# Side-chain replacements at an antibody interface with the Xre regulator

A histidine, the only one in the target sequence, sat on a helix at the site examined here, near a glutamate and an arginine. The target was the transcriptional regulator Xre from Sphingomonadales, possibly a single domain of it, and the binder was an antibody Fv. All structures and binding outcomes were computational estimates, and none was measured.

Target sequence: MERKSVVTRVPKVEVPVVDVAAIRASTGLSQSAFARSIGVPKGTLLNWEHGRRRPTGPAQVLLAMIAKKPSLVSELLR

Starting binder: VH: QVQLQQSDAELVKPGASVKISCKASGYTDTDFYIHWVKQKPEQGLEWIGYIYVEDGYTKYNEKFKGKATLTADKSSSTAYMQLNSLTSEDSAVYFCKMSNGRYWGQGTTLTVSS VL: DIVMTQSQKFMSTSLGNRVSVTCKASQNILRFVAWFQQKPGQSPKTLIYSADRRISGVPDRFTGSGSGTDFTLTINNVQSEDLAEYFCQQFLNNRQTFGGGTKLEIK

Folding the sequences together gives this model.
Amino acid sequence: MERKSVVTRVPKVEVPVVDVAAIRASTGLSQSAFARSIGVPKGTLLNWEHGRRRPTGPAQVLLAMIAKKPSLVSELLR
Amino acid sequence: QVQLQQSDAELVKPGASVKISCKASGYTDTDFYIHWVKQKPEQGLEWIGYIYVEDGYTKYNEKFKGKATLTADKSSSTAYMQLNSLTSEDSAVYFCKMSNGRYWGQGTTLTVSS
Amino acid sequence: DIVMTQSQKFMSTSLGNRVSVTCKASQNILRFVAWFQQKPGQSPKTLIYSADRRISGVPDRFTGSGSGTDFTLTINNVQSEDLAEYFCQQFLNNRQTFGGGTKLEIK
């Protein structure tokens, strides 16, 4: 049984263990504005911030990018 | 305009408990975090914990578990911190602040004296 | 715990000068640092978050820089109202820690 090679097409992004609430705080955005800017329901964001659920896949990558450059979020809202 | 108003200074005896309040005004939402910070002269600032006012979710600095209890009343947009079994080491100024860093309460001075 | 160290407890300067307050983290905290000003008898006021993002209403003579473990708050053209204590704070995780503070005196 051959394994699909899809995983190898995406560069590995370092995803540090960073509090989602801290990442949002670094952007200066409210929960509502941040949730909207990254395309998730506010309730999903709250669950991430409270540790009830963890971001998965693409959300982890996006959050890691924002952690490194918080201004990306404000630039996307323009 | 958002404002955080804390309760008045307290003078209490060792062994007592005290409850400090932090009322948010000028803001009608309750979907925010209130952080509590202790400041003693010459010892700097210590983070106690936070509470999310909307649902009461809390996180504590382990050093303050058992000492501090954080609660909130979302109908009045007020956060509370209760400090138990007071000793002279609890004498400090206590601040509340919002997590976006912009708003701090004016501080509540607690003096524990025999 | 992530230890935040401000090696200079006191600094003295004259009006119009440039001063830099430094802060060192015990581990890489990326850009997760904030700077607070506290004037005597007053509550703290946040100046800078995310290492270099100024809070609205804070004069542009206050600038922040650095990443990783070494951070600097620079005050250009020091004014008399800048007499205060300055603190750094990390917020990388759900446990905040603070530098010991740097008191700025104006001659």
């Amino acid at each position: 049984m051959e394994r699909k090679s899809v995983v190898t097409r995406v560069p590995k992004v370092e995803v540090p263990v960073v509090d989602v609430a801290a990442i949002r705080a670094s952007t200066g955005l409210s929960q509502s504005a941040f949730a909207r800017s990254i395309g998730v329901p506010k309730g999903t964001l709250l669950n991430w911030e409270h540790g009830r659920r963890r971001p998965t896949g693409p959300a982890q990558v996006l959050l890691a990018m924002i952690a490194k450059k918080p201004s990306l979020v404000s630039e996307l809202l323009r | 305009q958002v404002q955080l108003q804390q309760s008045d200074a307290e003078l209490v005896k060792p062994g007592a408990s005290v409850k400090i309040s932090c009322k948010a005004s000028g803001y009608t939402d309750t979907d925010f975090y209130i952080h509590w910070v202790k400041q003693k002269p010459e010892q700097g600032l210590e983070w106690i914990g936070y509470i999310y006012v909307e649902d009461g979710y809390t996180k504590y600095n382990e050093k303050f578990k058992g000492k501090a209890t954080l609660t909130a009343d979302k109908s009045s947009s007020t956060a509370y911190m209760q400090l138990n079994s007071l000793t002279s080491e609890d004498s400090a100024v206590y601040f509340c602040k919002m997590s976006n860093g912009r708003y701090w309460g004016q501080g509540t001075t607690l003096t524990v004296s025999s | 715990d992530i230890v935040m160290t401000q090696s200079q407890k006191f600094m003295s300067t004259s009006l119009g000068n440039r001063v830099s307050v430094t802060c060192k983290a015990s581990q890489n905290i990326l850009r997760f640092v904030a700077w607070f000003q506290q004037k005597p008898g007053q509550s703290p006021k946040t100046l800078i978050y995310s290492a270099d993002r100024r809070i609205s209403g804070v004069p542009d003579r206050f600038t922040g820089s650095g990443s990783g473990t070494d951070f600097t708050l620079t005050i250009n053209n020091v004014q008399s109202e800048d007499l205060a204590e300055y603190f750094c704070q990390q917020f990388l995780n759900n446990r905040q820690t603070f530098g010991g503070g740097t008191k700025l005196e104006i001659k």

HC and LC mark the binder's heavy and light chains, numbered sequentially along each chain. At the start, HC Y33, Y52, D55 and Y57 surrounded the histidine, target H50, while HC D31 formed a salt bridge with target K42. The LC covered a second patch, spanning target P16 to G28 and including A67. Each design was built from, and compared with, the best one so far, called the working design.

## The histidine and the helix ending near target S26

Design 1, HC D55M/LC F91W, ranked far lower and gave no reliable model of the complex. In CDR-H2, D55 had hydrogen-bonded to target H50 and paired with R52, roles that methionine is poorly equipped for. In CDR-L3, F91 had rested on target A22, A25 and S26, where tryptophan may have been too bulky. Either replacement could have been responsible.

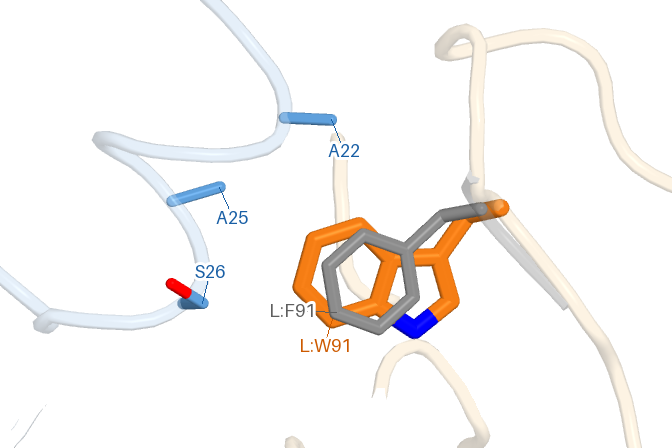
LC F91W is shown beside target A22, A25 and S26, with the old side chain gray, the new one orange and target residues blue. Here and below, any dashes link polar atoms that lie close in one sampled model; the text follows the consensus of the predictions, so the two can differ.

Predicted affinity decreased with LC S50G in design 2. The CDR-L2 serine had lain against target S26 and hydrogen-bonded to its backbone, whereas glycine made no lasting contact. The bond from LC R53 to the target T27 backbone and the HC D55 salt bridge also disappeared. The small hydroxyl side chain probably helped seat this loop.

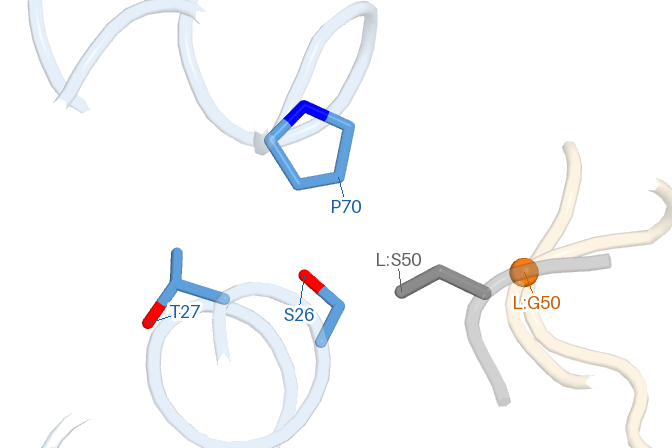
LC S50G is shown with target S26, T27 and P70.

LC F32M, design 3, left the ranking about level. Methionine at this CDR-L1 position covered target A22, I23, S26 and A67 as phenylalanine had, but missed V18, and LC Y49 and S50 lost some packing. A flexible nonpolar chain apparently served about as well as a ring. The starting binder remained the working design.

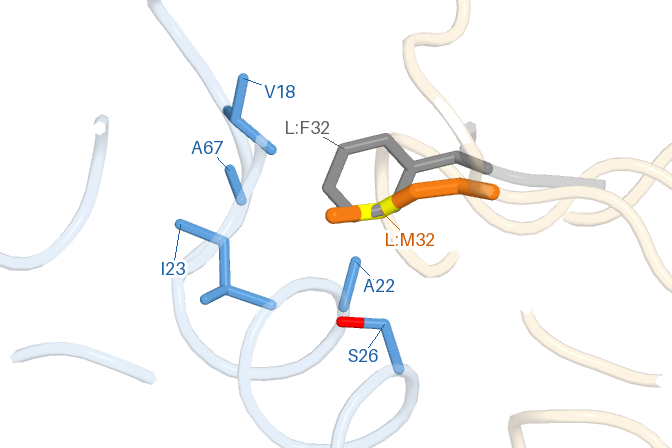
LC F32M is shown with target V18, A22, I23, S26 and A67.

## Target Q31 and the surrounding surface

With HC Y52N in design 4, the modelled interaction got stronger, and this became the working design. Asparagine kept the hydrogen bond to target Q31 but gave up the ring's packing against Q31, L46 and H50. Meanwhile, HC D31 gained hydrogen bonds to target S30 and Q31, although the HC D55 salt bridge and the bond from LC R53 to target T27 were lost. The shorter side chain may have let CDR-H1 settle closer to the target.

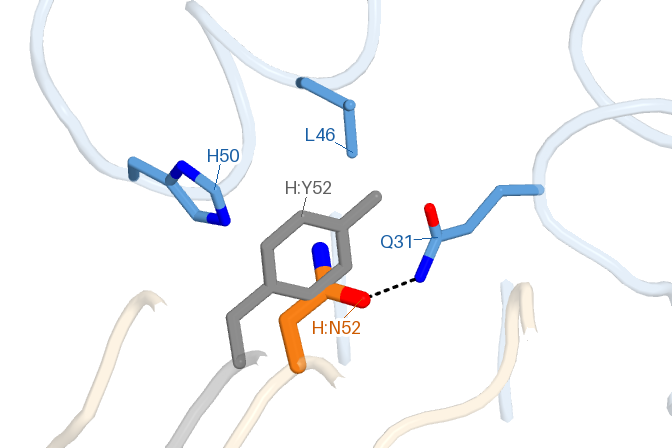
HC Y52N is shown with target Q31, L46 and H50.

Design 5 combined HC Y27S/Y33F/Y57N with LC N28D and ranked far lower. Without a hydroxyl, HC F33 still touched target A21 but could not bond to E49 or H50. HC N57 lost the ring contact with H50, and HC D31 lost its newly gained bonds. HC 27 and LC 28 made no persistent contact before or after, so the losses around the histidine were the likelier cause.

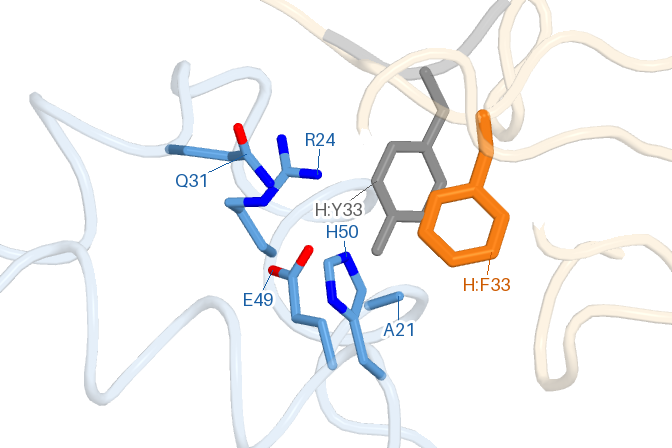
HC Y33F is shown with target A21, R24, Q31, E49 and H50.

HC E54Y/S99A with LC R31L/N94D, design 6, also ranked far lower, and its binding position could not be modelled reliably. The tyrosine removed the charge that HC E54 had paired with target K42. The other original residues had only grazed the target: HC S99 at A25, LC R31 at A67, K68 and P70, and LC N94 at D19, A21 and A22. A lost salt bridge and a new acid near target D19 were both plausible liabilities.

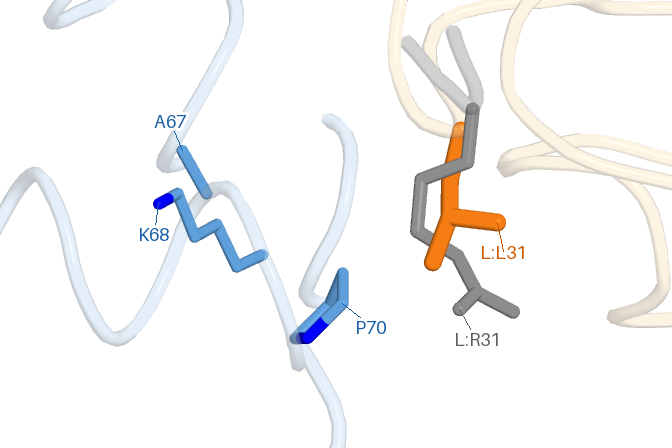
LC R31L is shown with target A67, K68 and P70.

Predicted affinity increased in design 7, HC F32Y/Y57F/N100P with LC R95P, and all four replacements were carried forward. In CDR-H3, N100 had bonded to the backbone of target A25, whereas proline lay against the G28–L29–S30 loop. HC 32 withdrew from L29 and S30, and HC F57 kept the ring contact with H50. HC N52 gained a bond to H50 as HC Y33 lost its own, while LC 95 stayed out of contact. Proline may have suited the loop's shape, but its contribution was not isolated.

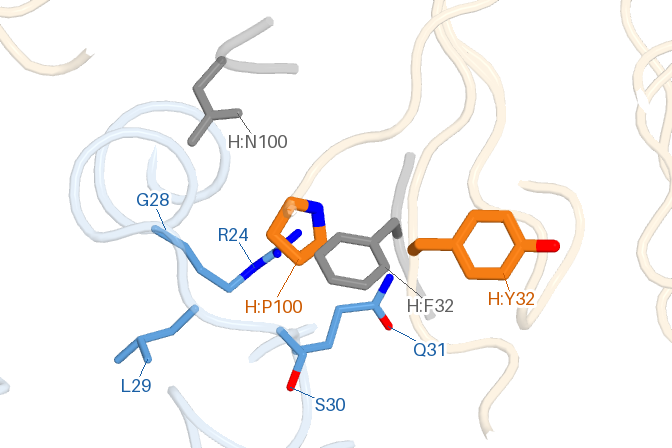
HC N100P and F32Y are shown with target R24, G28, L29, S30 and Q31, the old binder laid onto the new pose.

## Around target E49 and H50

The modelled interaction got much weaker with HC Y33F/LC Y49T in design 8. Phenylalanine lost the hydrogen bond to target E49 and only brushed its surroundings. At LC framework position 49, threonine did not reach target S26 and G28, which the tyrosine had covered. Each chain thus gave up a contact, and the penalty could not be divided between them.

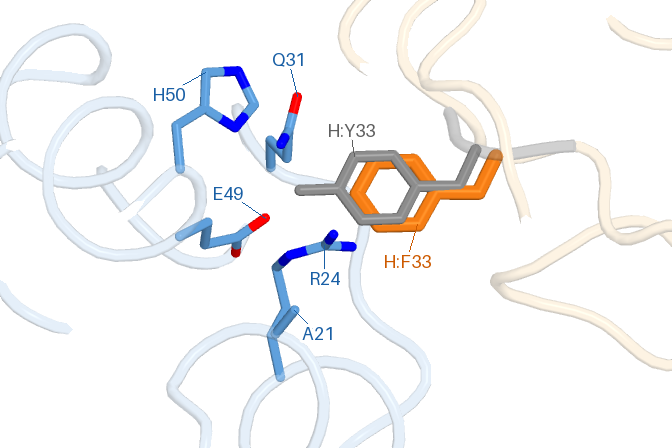
HC Y33F is shown with target A21, R24, Q31, E49 and H50.

Design 9 enlarged several side chains through HC Y33W/N52Q/F57W/S99T and ranked lower. W33 leaned on target A21 without bonding to E49. Q52 retained the bonds to target Q31 and H50, W57 still met H50, and T99 remained marginal. Elsewhere, HC D31, D55 and P100 lost contacts with target S30, H50 and G28, respectively. The added bulk may have shifted the HC loops.

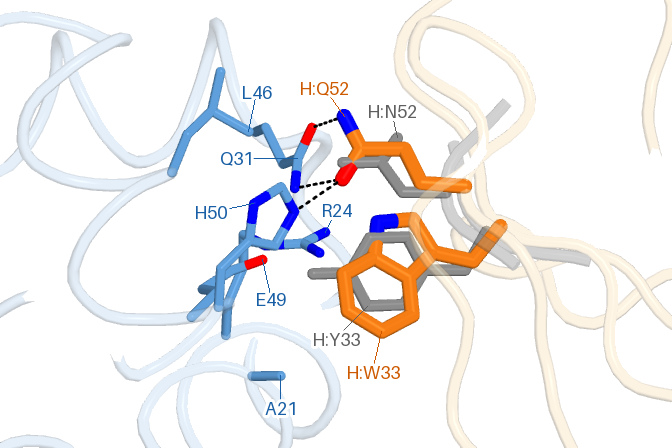
HC Y33W and N52Q are shown with target A21, R24, Q31, L46, E49 and H50.

HC N52Y/LC N94Y decreased predicted affinity in design 10. The restored HC tyrosine again covered target Q31, L46 and H50 but lacked asparagine's bond to H50, although HC Y33 regained one. HC D31, D55 and P100 lost the same contacts as in design 9. LC Y94 added a hydrogen bond to target D19, yet the pair still fell short, consistent with the earlier preference for asparagine at HC 52.

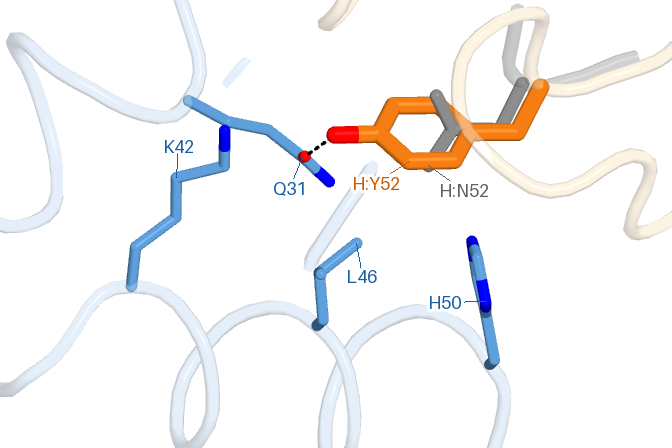
HC N52Y is shown with target Q31, K42, L46 and H50.

## The LC patch and its HC neighbours

Design 11, LC S50E/L92T, ranked lower. Glutamate lay against target P70 instead of bonding to the S26 backbone, and LC Y49 lost contact with target G28. In CDR-L3, the smaller, more polar threonine only skimmed target V18, which leucine had covered. Both replacements appeared to loosen the LC's fit.

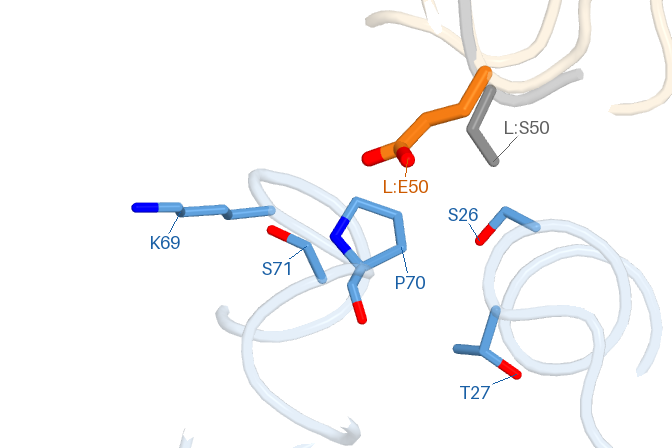
LC S50E is shown with target S26, T27, K69, P70 and S71.

A large decrease in predicted affinity followed HC Y33Q/F57R with LC R31L/F32Y in design 12. HC Q33 lost the bond to target E49. HC R57 still met H50 and bonded to N47, but placed a positive charge near target R52, and HC N52 and D55 lost their bonds to H50. LC L31 reached target P70, while LC Y32 traded contact with I23 for a bond to the A67 backbone. Disruption around the histidine probably outweighed these additions.

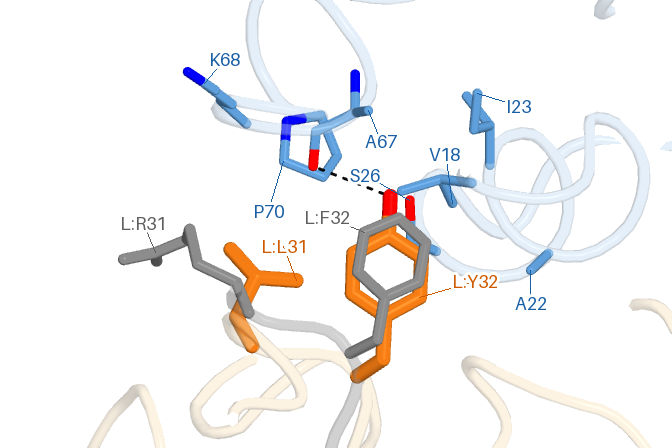
LC F32Y and R31L are shown with target V18, A22, I23, S26, A67, K68 and P70.

## Target S30–S32, K42 and the CDR-L3 contacts

HC D31A/LC F91L, design 13, made the modelled interaction much weaker. The aspartate had hydrogen-bonded to target S30 and S32, including the S32 backbone, at the start of a helix, where a carboxylate is often favorable. Alanine could not do this, and LC L91 lost the ring's contact with target A25 and S26. HC D29 picked up interactions with target S32 and K42, but these evidently did not compensate.

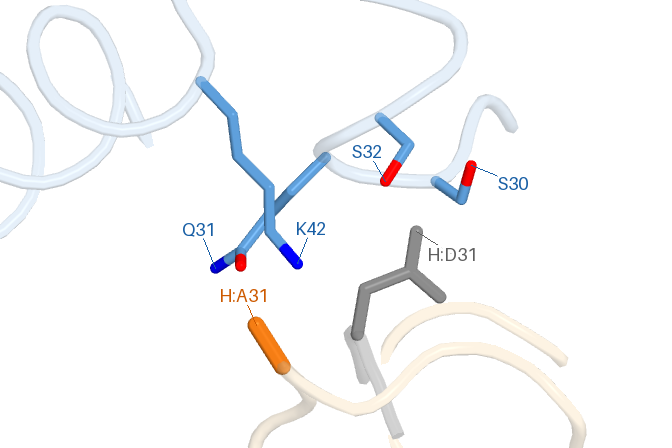
HC D31A is shown with target S30, Q31, S32 and K42.

LC N94Y alone, design 14, left predicted affinity essentially unchanged and was not retained. Tyrosine touched and hydrogen-bonded to target D19, which asparagine had only grazed. A bond at the interface edge may gain little over bonding to water. This result also pointed to HC N52Y as the source of the decrease in design 10.

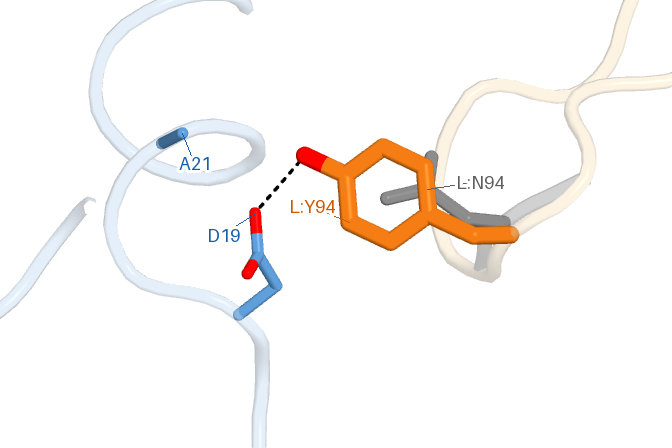
LC N94Y is shown with target D19 and A21.

Design 15, HC E54D/LC F91Y, ranked about the same and was also set aside. The shorter acid preserved the salt bridge to target K42. LC Y91 kept the ring against target A25 and S26, reached A22 and bonded to S26. However, LC S50 lost its bond to S26, LC F32 lost contact there, and HC D55 lost its bond to H50. Gains and losses may have cancelled.

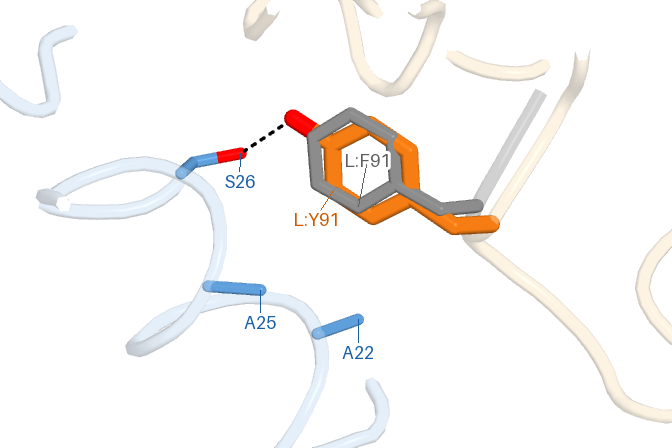
LC F91Y is shown with target A22, A25 and S26.

HC D29F/LC L92F ranked higher as design 16 and became the working design. LC F92 covered target V18, as leucine had, with a broader nonpolar face. HC 29 made no persistent contact in either form, yet nearby the HC T30 backbone bonded to target K42, the backbones of HC D31 and target Q31 paired, and HC Y32 took over target S30 from P100. F29 may have reshaped CDR-H1, although neither replacement was tried alone.

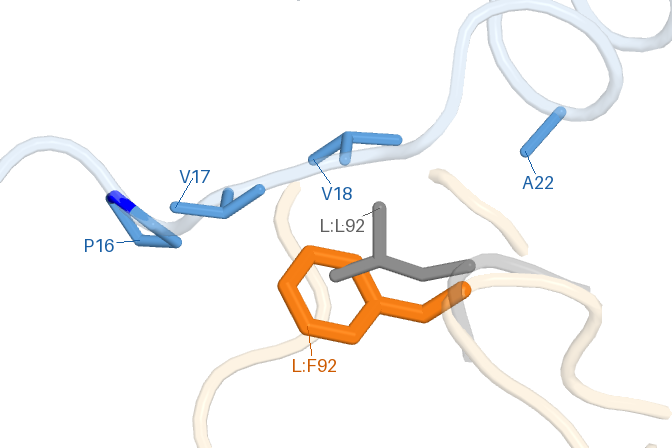
LC L92F is shown with target P16, V17, V18 and A22.

Predicted affinity decreased with HC Y32F/N52Y/P100E/G101L in design 17. Y52 restored ring packing but lacked the bonds to target Q31 and H50, and E100 touched target A25 instead of G28 and L29. F32 stayed on target S30, L101 made no lasting contact, and HC E54 lost packing against target K42 and L46. The result agreed with earlier comparisons at HC 52, though the CDR-H3 replacements could have contributed.

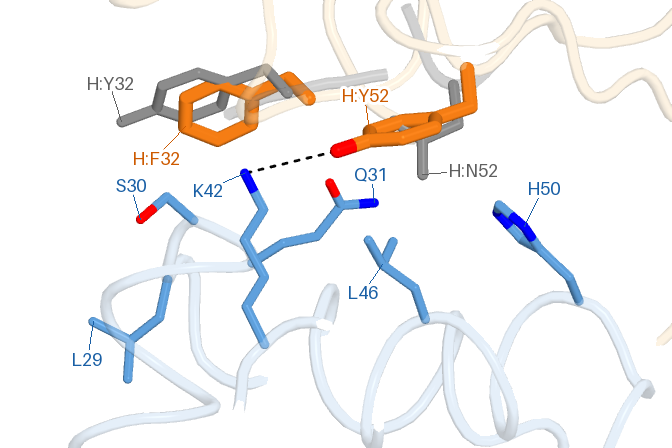
HC N52Y and Y32F are shown with target L29, S30, Q31, K42, L46 and H50.

Design 18, HC D31L/Y32A, ranked far lower. Leucine still touched target S30 but lost the hydrogen bonds along S30–S32 and the salt bridge to K42. Alanine no longer covered S30, and the bond from HC T30 to K42 disappeared. As in design 13, a nonpolar residue at HC 31 seemed poorly matched to this polar surface.

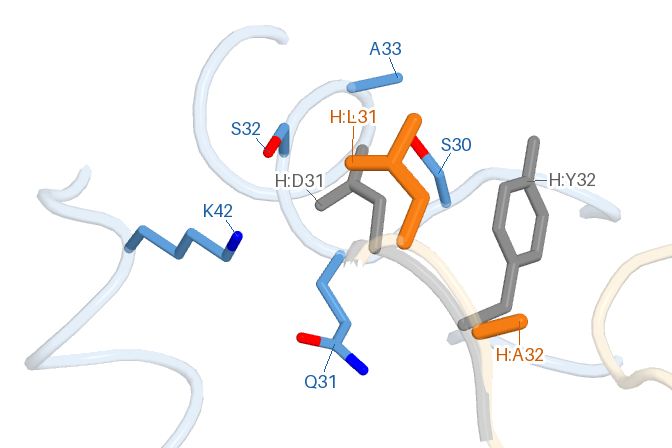
HC D31L and Y32A are shown with target S30, Q31, S32, A33 and K42.

## The resulting interface

Design 16 was the best overall. It carried HC D29F/F32Y/Y52N/Y57F/N100P and LC L92F/R95P, ranked far higher than the starting binder, and had a confidently predicted interface.

Its sequence was: VH: QVQLQQSDAELVKPGASVKISCKASGYTFTDYYIHWVKQKPEQGLEWIGYINVEDGFTKYNEKFKGKATLTADKSSSTAYMQLNSLTSEDSAVYFCKMSPGRYWGQGTTLTVSS VL: DIVMTQSQKFMSTSLGNRVSVTCKASQNILRFVAWFQQKPGQSPKTLIYSADRRISGVPDRFTGSGSGTDFTLTINNVQSEDLAEYFCQQFFNNPQTFGGGTKLEIK

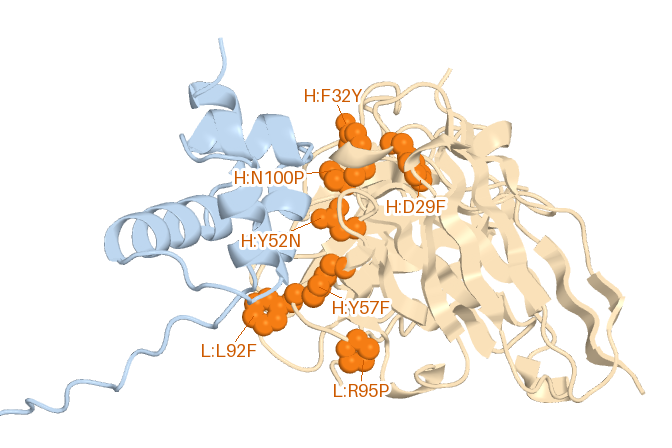
The whole final complex is shown with the target pale blue, the binder pale orange and side chains differing from the start as orange spheres.

On the HC, the predictions favored well-placed polar groups: aspartate at 31 for target S30–S32 and K42, tyrosine at 33 for E49, and a compact asparagine at 52 for Q31 and H50. Acids at HC 54 and 55 complemented target K42 and R52, an aromatic ring at 57 lay against H50, and proline at 100 met G28–L29. Phenylalanine at HC 29 accompanied an improvement without lasting target contact.

On the LC, they favored covering the V18–G28 stretch with a large nonpolar residue at 32, aromatic rings at 49, 91 and 92, and a small serine at 50 for the S26 backbone. Only the preferences at HC 52 and LC 50 were established by single replacements, and most others were inferred from combinations.

The predictions argued against removing the HC 31 carboxylate or HC 33 hydroxyl, returning to tyrosine at HC 52, placing a positive charge near target R52, or shrinking the LC side chains around target S26. An extra hydrogen bond to target D19 brought no predicted benefit.